Reshaping a minibinder against a Streptomyces dehydrogenase domain

The target was the UDP-glucose/GDP-mannose dehydrogenase C-terminal domain-containing protein from Streptomyces triticiradicis. Its site combined a helix bearing both acidic and hydrophobic side chains, an exposed strand edge and an aspartate-rich loop.

The target sequence: MGERGRPLTGARILIVGMAYKPGVEDLRESPALEIFDELARQGARVRFTDSMVRAAHVAGDIQESLLSPQTHEWDLVLVHTVHPGDDLTWLDDRDDVLDATYRLDTVAAKETL

The starting binder, 87 residues long: MSALARRALILARLPPELLRLLFPGARHEVPSEEARVVEVREPSPNRAVAAIRDPRTGRVYRVEVRRIPGTKRSRAALYLASEAPRQ

Predicted starting complex, target first:
């Protein structure tokens, strides 16, 4: 019942890119806001970093963009928005990174098993 | 268990609402809250696959996490196994 309601309890999750698309500061209708809120609702410790967004209203509070995310330990890093000029090469040596910059469809195609 | 396999497990255990957000093309074909991971395989050092059985529908889904060549980053796909991955 309600006691089990946080399956991600304690998971440290970083969202890279909160803007709804590359090159803008606009957060309105960004999927990353919903992803943040739902991850937090599931018990995760969620932070974000975004070179064009300094702060966002998420999980019932104002949170600031994390300035040095590479100094933290993460269980999962979700790359949602990459702005022109962003240097994300610090992610290339990490094995906790999931690239979500492309929209994955339900796939019956050649890139799946 | 490798990092890719742990990542596949994390994704495979997400509730349907998150799966729809993370895999928007699959929004009507995601496992239900009753679904459970039944197998995790690592077909190669760069791929991990979590199989998910949904007892409500009898369907089997897969979350595949694949390392992006030249990096340690990975991409994920969610698909319904009965719609047949290629092989």
């Amino acid at each position: 019942m309600g006691e089990r309601g946080r399956p991600l309890t304690g998971a440290r999750i970083l969202i890279v890119g909160m803007a709804y698309k590359p090159g803008v500061e606009d957060l309105r209708e960004s999927p990353a806001l919903e992803i943040f809120d739902e991850l937090a609702r599931q018990g995760a410790r969620v932070r974000f970093t975004d070179s064009m967004v300094r702060a966002a209203h998420v999980a019932g509070d104002i949170q600031e963009s994390l300035l040095s995310p590479q100094t933290h330990e993460w269980d999962l890093v979700l790359v949602h928005t990459v702005h022109p000029g962003d240097d994300l090469t610090w992610l290339d040596d990490r094995d906790d990174v999931l690239d979500a910059t492309y929209r994955l469809d339900t796939v019956a195609a050649k890139e799946t098993l | 268990m490798s990092a890719l396999a742990r990542r596949a497990l994390i994704l495979a255990r997400l509730p349907p609402e998150l799966l729809r957000l993370l895999f928007p093309g699959a929004r009507h074909e995601v496992p239900s809250e009753e679904a459970r991971v039944v197998e995790v395989r690592e077909p190669s050092p760069n791929r991990a696959v979590a199989a998910i059985r949904d007892p409500r529908t009898g369907r089997v889904y897969r979350v595949e996490v694949r390392r992006i060549p030249g990096t340690k980053r990975s991409r994920a796909a969610l698909y319904l196994a009965s719609e047949a991955p290629r092989q």

Every structure and binding effect described here was computed, and none was measured.

At the start, the binder's first helix lay against target D95, D96 and L98, and its second against E34, I35, E38 and L39. Binder S74 paired its backbone with target V97 and D99. Each trial made one or more swaps in the current lead, initially this design.

The first trial changed E to R at position 17 and R to K at position 73, and ranked about the same. Binder position 17, in the second helix, traded a like charge near target E38 for a salt bridge with E34. In a binder loop, K73 kept contact with target V97 but lost L91 and the salt bridge to D92. Gain and loss may have cancelled.

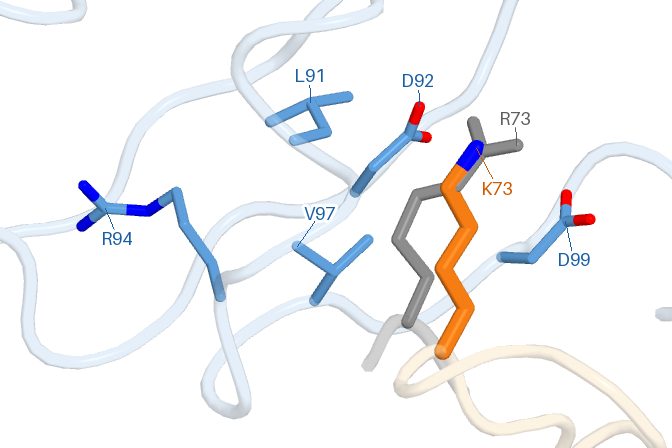
R to K at position 73 near target L91, D92 and V97, with the old side chain gray, the new one orange and target residues blue. The close-ups each come from a single predicted structure, whose polar contacts are dashed; a bond that most other predictions lack is treated as absent in the text.

Next came L to I at position 18 and S to K at position 74, with predicted affinity essentially unchanged. Binder I18 added target I35 to its neighbours, while binder L22 lost it. K74 gave up the strand pairing and hydrogen-bonded to the backbone of target D95.

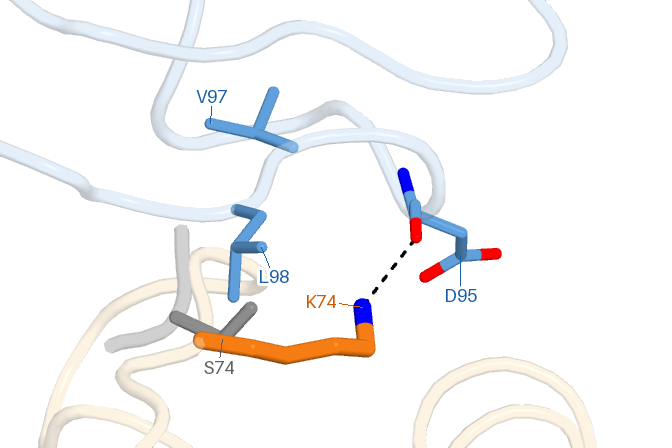
S to K at position 74, with target D95, V97 and L98.

Swapping A to V at position 77 left the ranking about level. The alanine, on the binder's fourth strand, had only grazed target T112, and valine found no lasting partner.

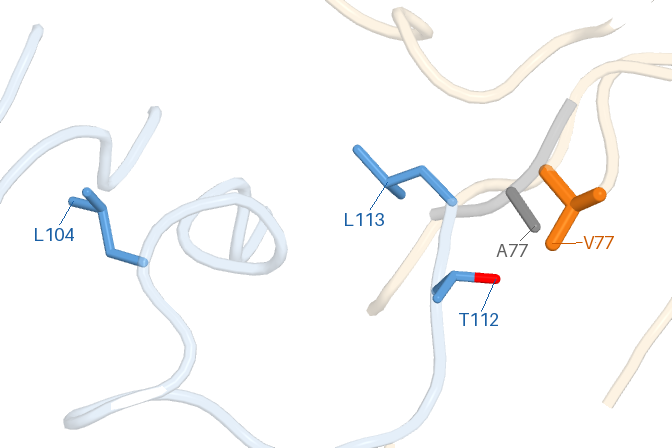
A to V at position 77, with target L104, T112 and L113.

L to E at position 78, together with E to T at position 83, made no real difference to predicted affinity. Neither position held the target before or after, although the pose moved and binder F23 and A76 reached target Y102.

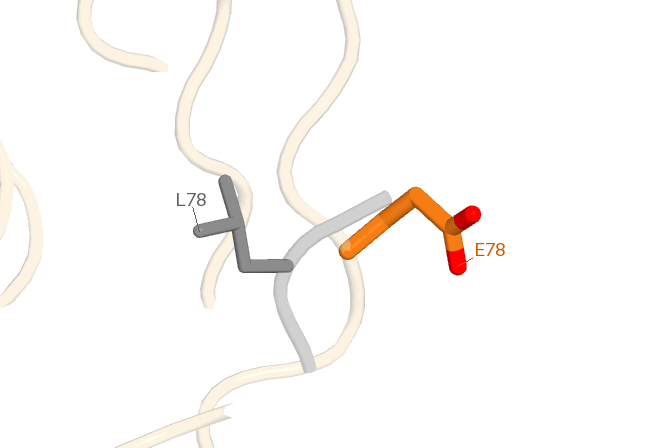
L to E at position 78, with no target residue near enough to draw.

With R to E at position 73 and E to Q at position 83, the design ranked worse. It could not be placed reliably on the target, so its contacts were unknown. Plausibly, a glutamate replacing the arginine that had paired with target D92 was repelled by that acidic patch.

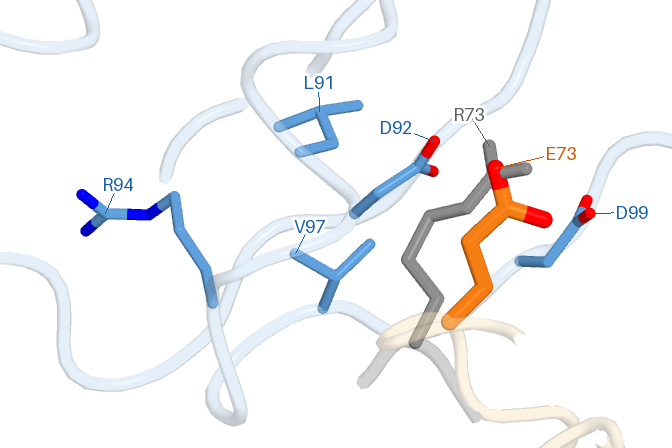
R to E at position 73, laid onto the earlier design's pose, with target D92, V97 and D99.

S to N at position 74 ranked much like the current lead. Asparagine lost the backbone pairing and only brushed target D95 and V97 through D99. In the altered pose, binder I10 met target D75, perhaps compensating.

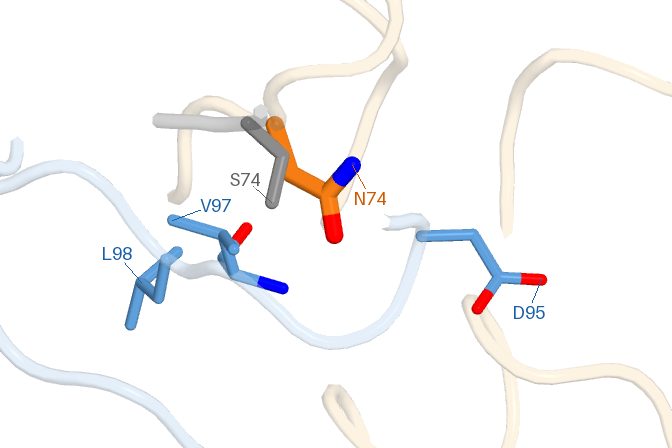
S to N at position 74, with target D95, V97 and L98.

R to I at position 7 gave a far higher predicted affinity. The arginine, in the binder's first helix, had hydrogen-bonded to the backbone of target D95 and touched D96. Isoleucine kept D96 and, as the pose shifted, settled against L76 and L98. Covering those leucines with a compact hydrophobic group was probably worth more than a hydrogen bond from a flexible side chain. This design became the current lead.

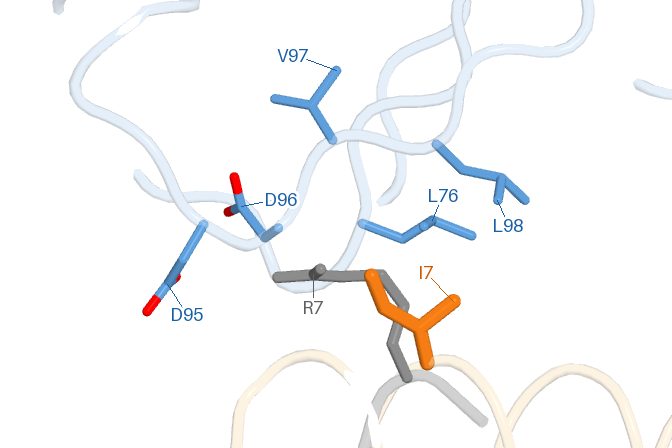
R to I at position 7, with target L76, D95, D96 and L98.

L to V at position 18 with L to W at position 22 lowered predicted affinity. In the binder's second helix, the shorter V18 kept target E38 but lost I35 and L39, while W22 reached beyond I35 to L78, L98 and A100. The valine may have left a gap, or the bulky ring may have displaced the helix.

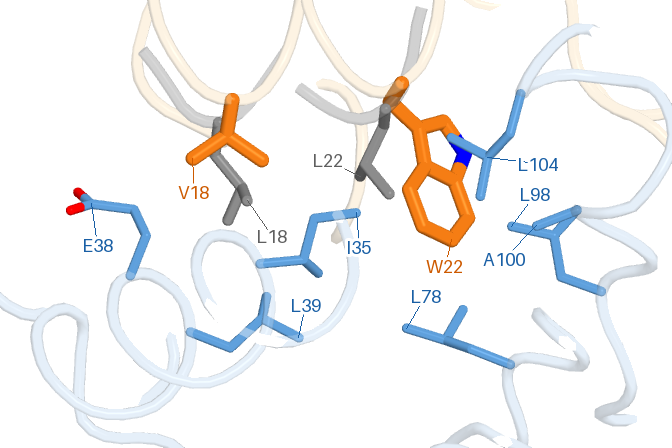
L to W at position 22 and L to V at position 18, with target I35, E38, L39, L78 and L98.

For K to F at position 72 and L to I at position 78, the ranking held steady. Binder loop position 72 moved from target D93 and R94 to D92, I78 skimmed target D105 through V107, and binder E83 met target A108. These contacts brought no evident net benefit.

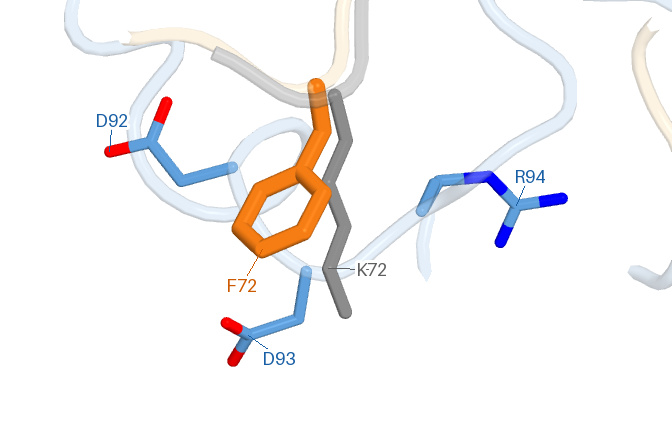
K to F at position 72, with target D92, D93 and R94.

F to W at position 23 and S to V at position 74 together ranked worse. Binder W23 gained target L104 and D105, including a hydrogen bond, where phenylalanine had had no steady partner. V74 preserved the backbone pairing and touched target L98, but serine's additional bond to V97 went, and binder I7 lost L98. Disturbing I7 may have outweighed the gains, though neither swap could be singled out.

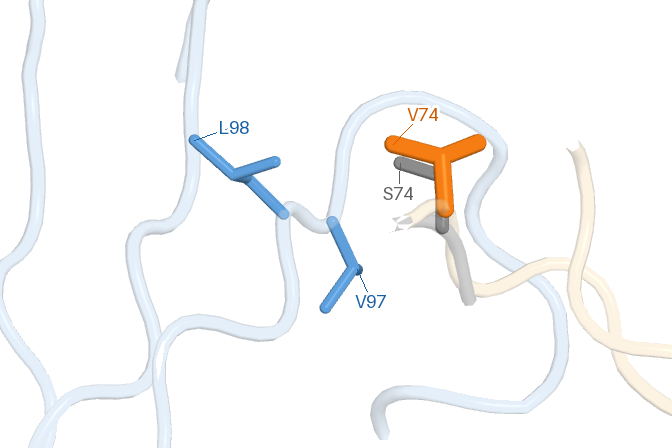
S to V at position 74, with target V97 and L98.

Predicted affinity was far higher after P to S at position 15 and E to K at position 17. Proline, just before the binder's second helix, had simply rested against target Q42; serine hydrogen-bonded to it, using a backbone that proline's ring no longer constrained. K17 replaced a like charge near target E38 with salt bridges to E34 and E38. Binder R13 also bonded to target Q42, and binder K72 to target D93. Both swaps looked complementary to the target helix, but their shares were unknown, and arginine at 17 had earlier brought no net gain. Both passed into the current lead.

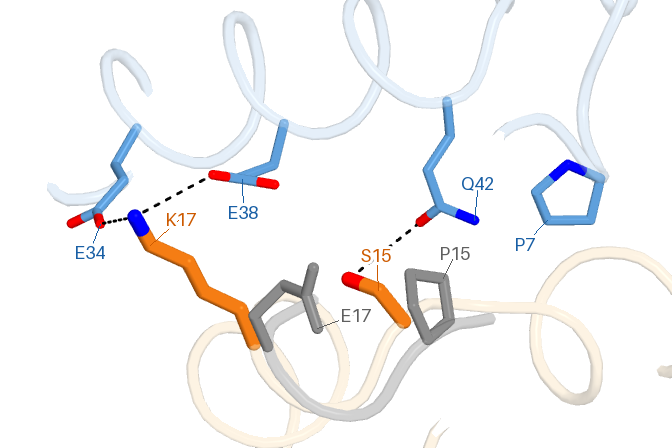
E to K at position 17 and P to S at position 15, with target E34, E38 and Q42.

S to T at position 15, paired with Y to L at position 79, ranked worse. Threonine touched target Q42 without serine's hydrogen bonds, and binder K72 lost its bond to target D93. Position 79 had no steady contact either way, so threonine's extra methyl group was the likelier, though unproven, cause.

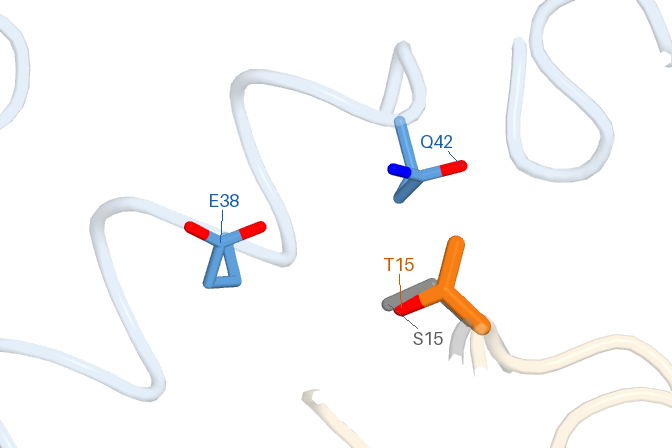
S to T at position 15, with target E38 and Q42.

The swaps L to Y at position 19 and R to T at position 73 raised predicted affinity. Binder position 19 stayed clear of the target. R73 had by now been touching only target V97, and the smaller, neutral threonine lay against D99 as well. Binder S15 gained a hydrogen bond to target E38, while R13 lost its bond to Q42 and K17 lost its E38 salt bridge and its close fit against E34. These mixed changes did not fully explain the result. The current lead took on both swaps.

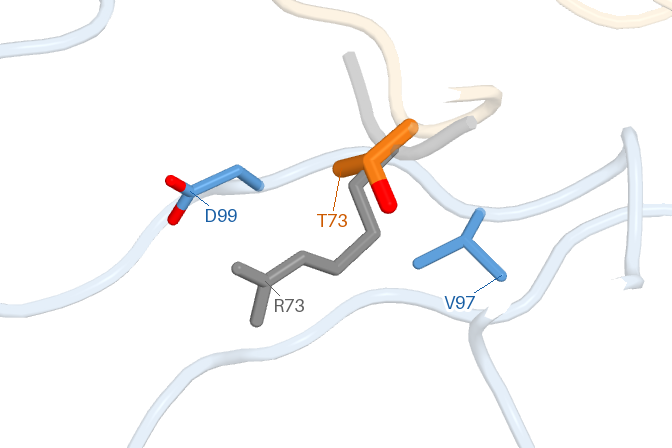
R to T at position 73, with target V97 and D99.

L to V at position 14 and A to S at position 84 ranked about the same. Both binder loop positions were peripheral: V14 still skimmed target L8 and Q42 but not L39, and S84 lost a faint touch on E111. Binder R13 regained target Q42, while binder L22 lost target L78.

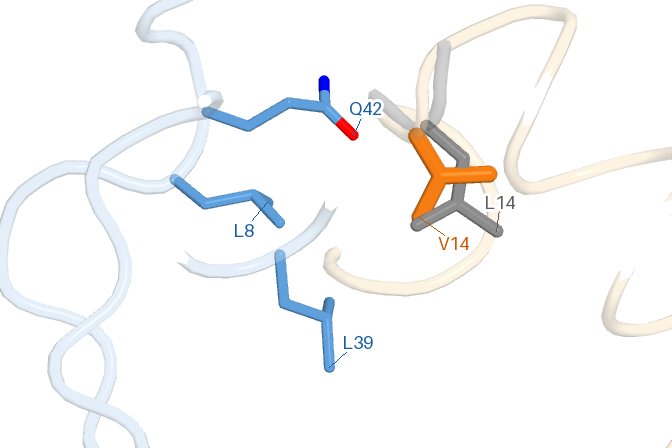
L to V at position 14, with target L8, L39 and Q42.

E to W at position 83 left predicted affinity about where it was. It removed a like charge near target E111, but tryptophan found no partner, suggesting that this repulsion had cost little.

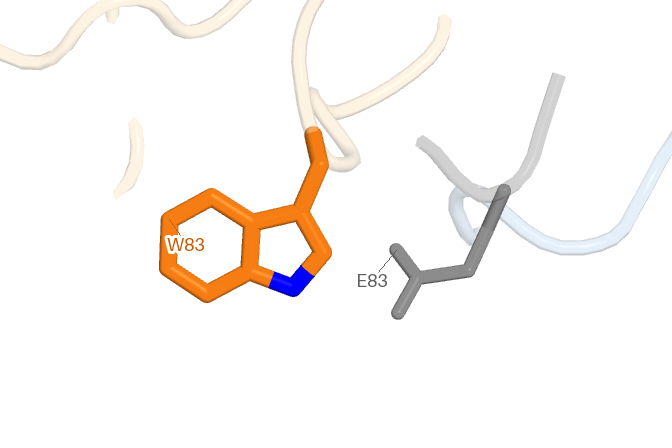
E to W at position 83, with the old binder laid onto the new pose and no target residue near enough to draw.

After A to G at position 84, the ranking was again level. The pose moved, and alanine's slight contact with target E111 vanished at no apparent cost.

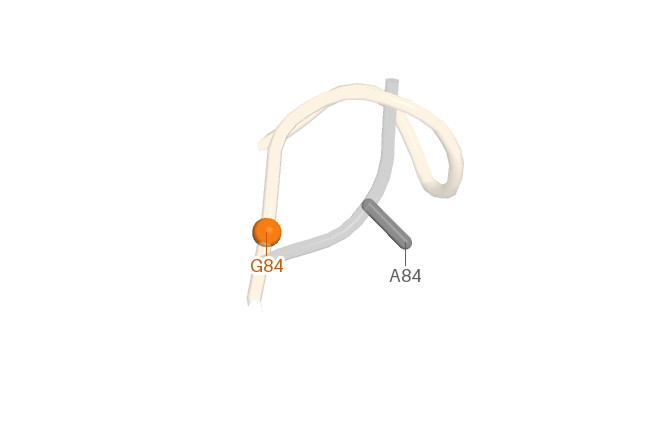
A to G at position 84, with the old binder laid onto the new pose and no target residue near enough to draw.

The best design overall came from the thirteenth trial and carried I7, S15, K17, Y19 and T73. It ranked far better than the start, with a confidently predicted interface.

Its sequence: MSALARIALILARLSPKLYRLLFPGARHEVPSEEARVVEVREPSPNRAVAAIRDPRTGRVYRVEVRRIPGTKTSRAALYLASEAPRQ

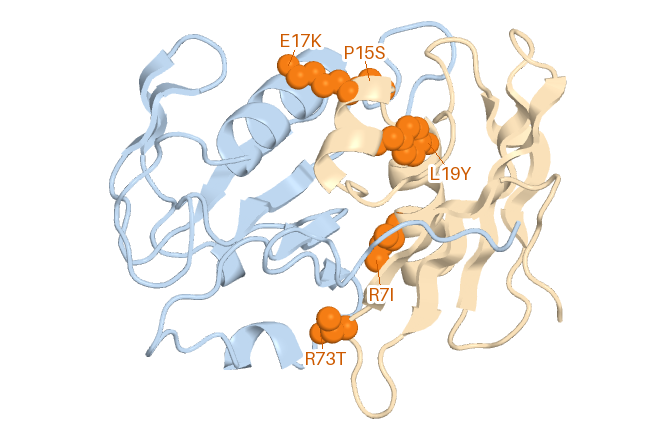
The final complex, with the target pale blue, the binder pale orange and side chains that differ from the start as orange spheres.

So what did this target want? The predictions favored a compact hydrophobic side chain at binder position 7, the only gain traced to a single swap, with I7, I10 and L11 covering target L76 and L98. Binder leucines 18, 21 and 22 covered the patch around target I35. Facing target E38 and Q42, the favored pairing was a small hydrogen-bonding serine at 15 with lysine at 17. Along the target's strand edge, the best design used neutral T73 and the backbone pairing of S74, although position 74 had tolerated other polar residues.

The predictions argued against an acid at 73, threonine at 15, valine at 18 with tryptophan at 22, and tryptophan at 23 with valine at 74, each tested only as part of a paired swap. Changes at the peripheral binder positions 77, 78 and 84, or at 83 alone, offered no predicted advantage.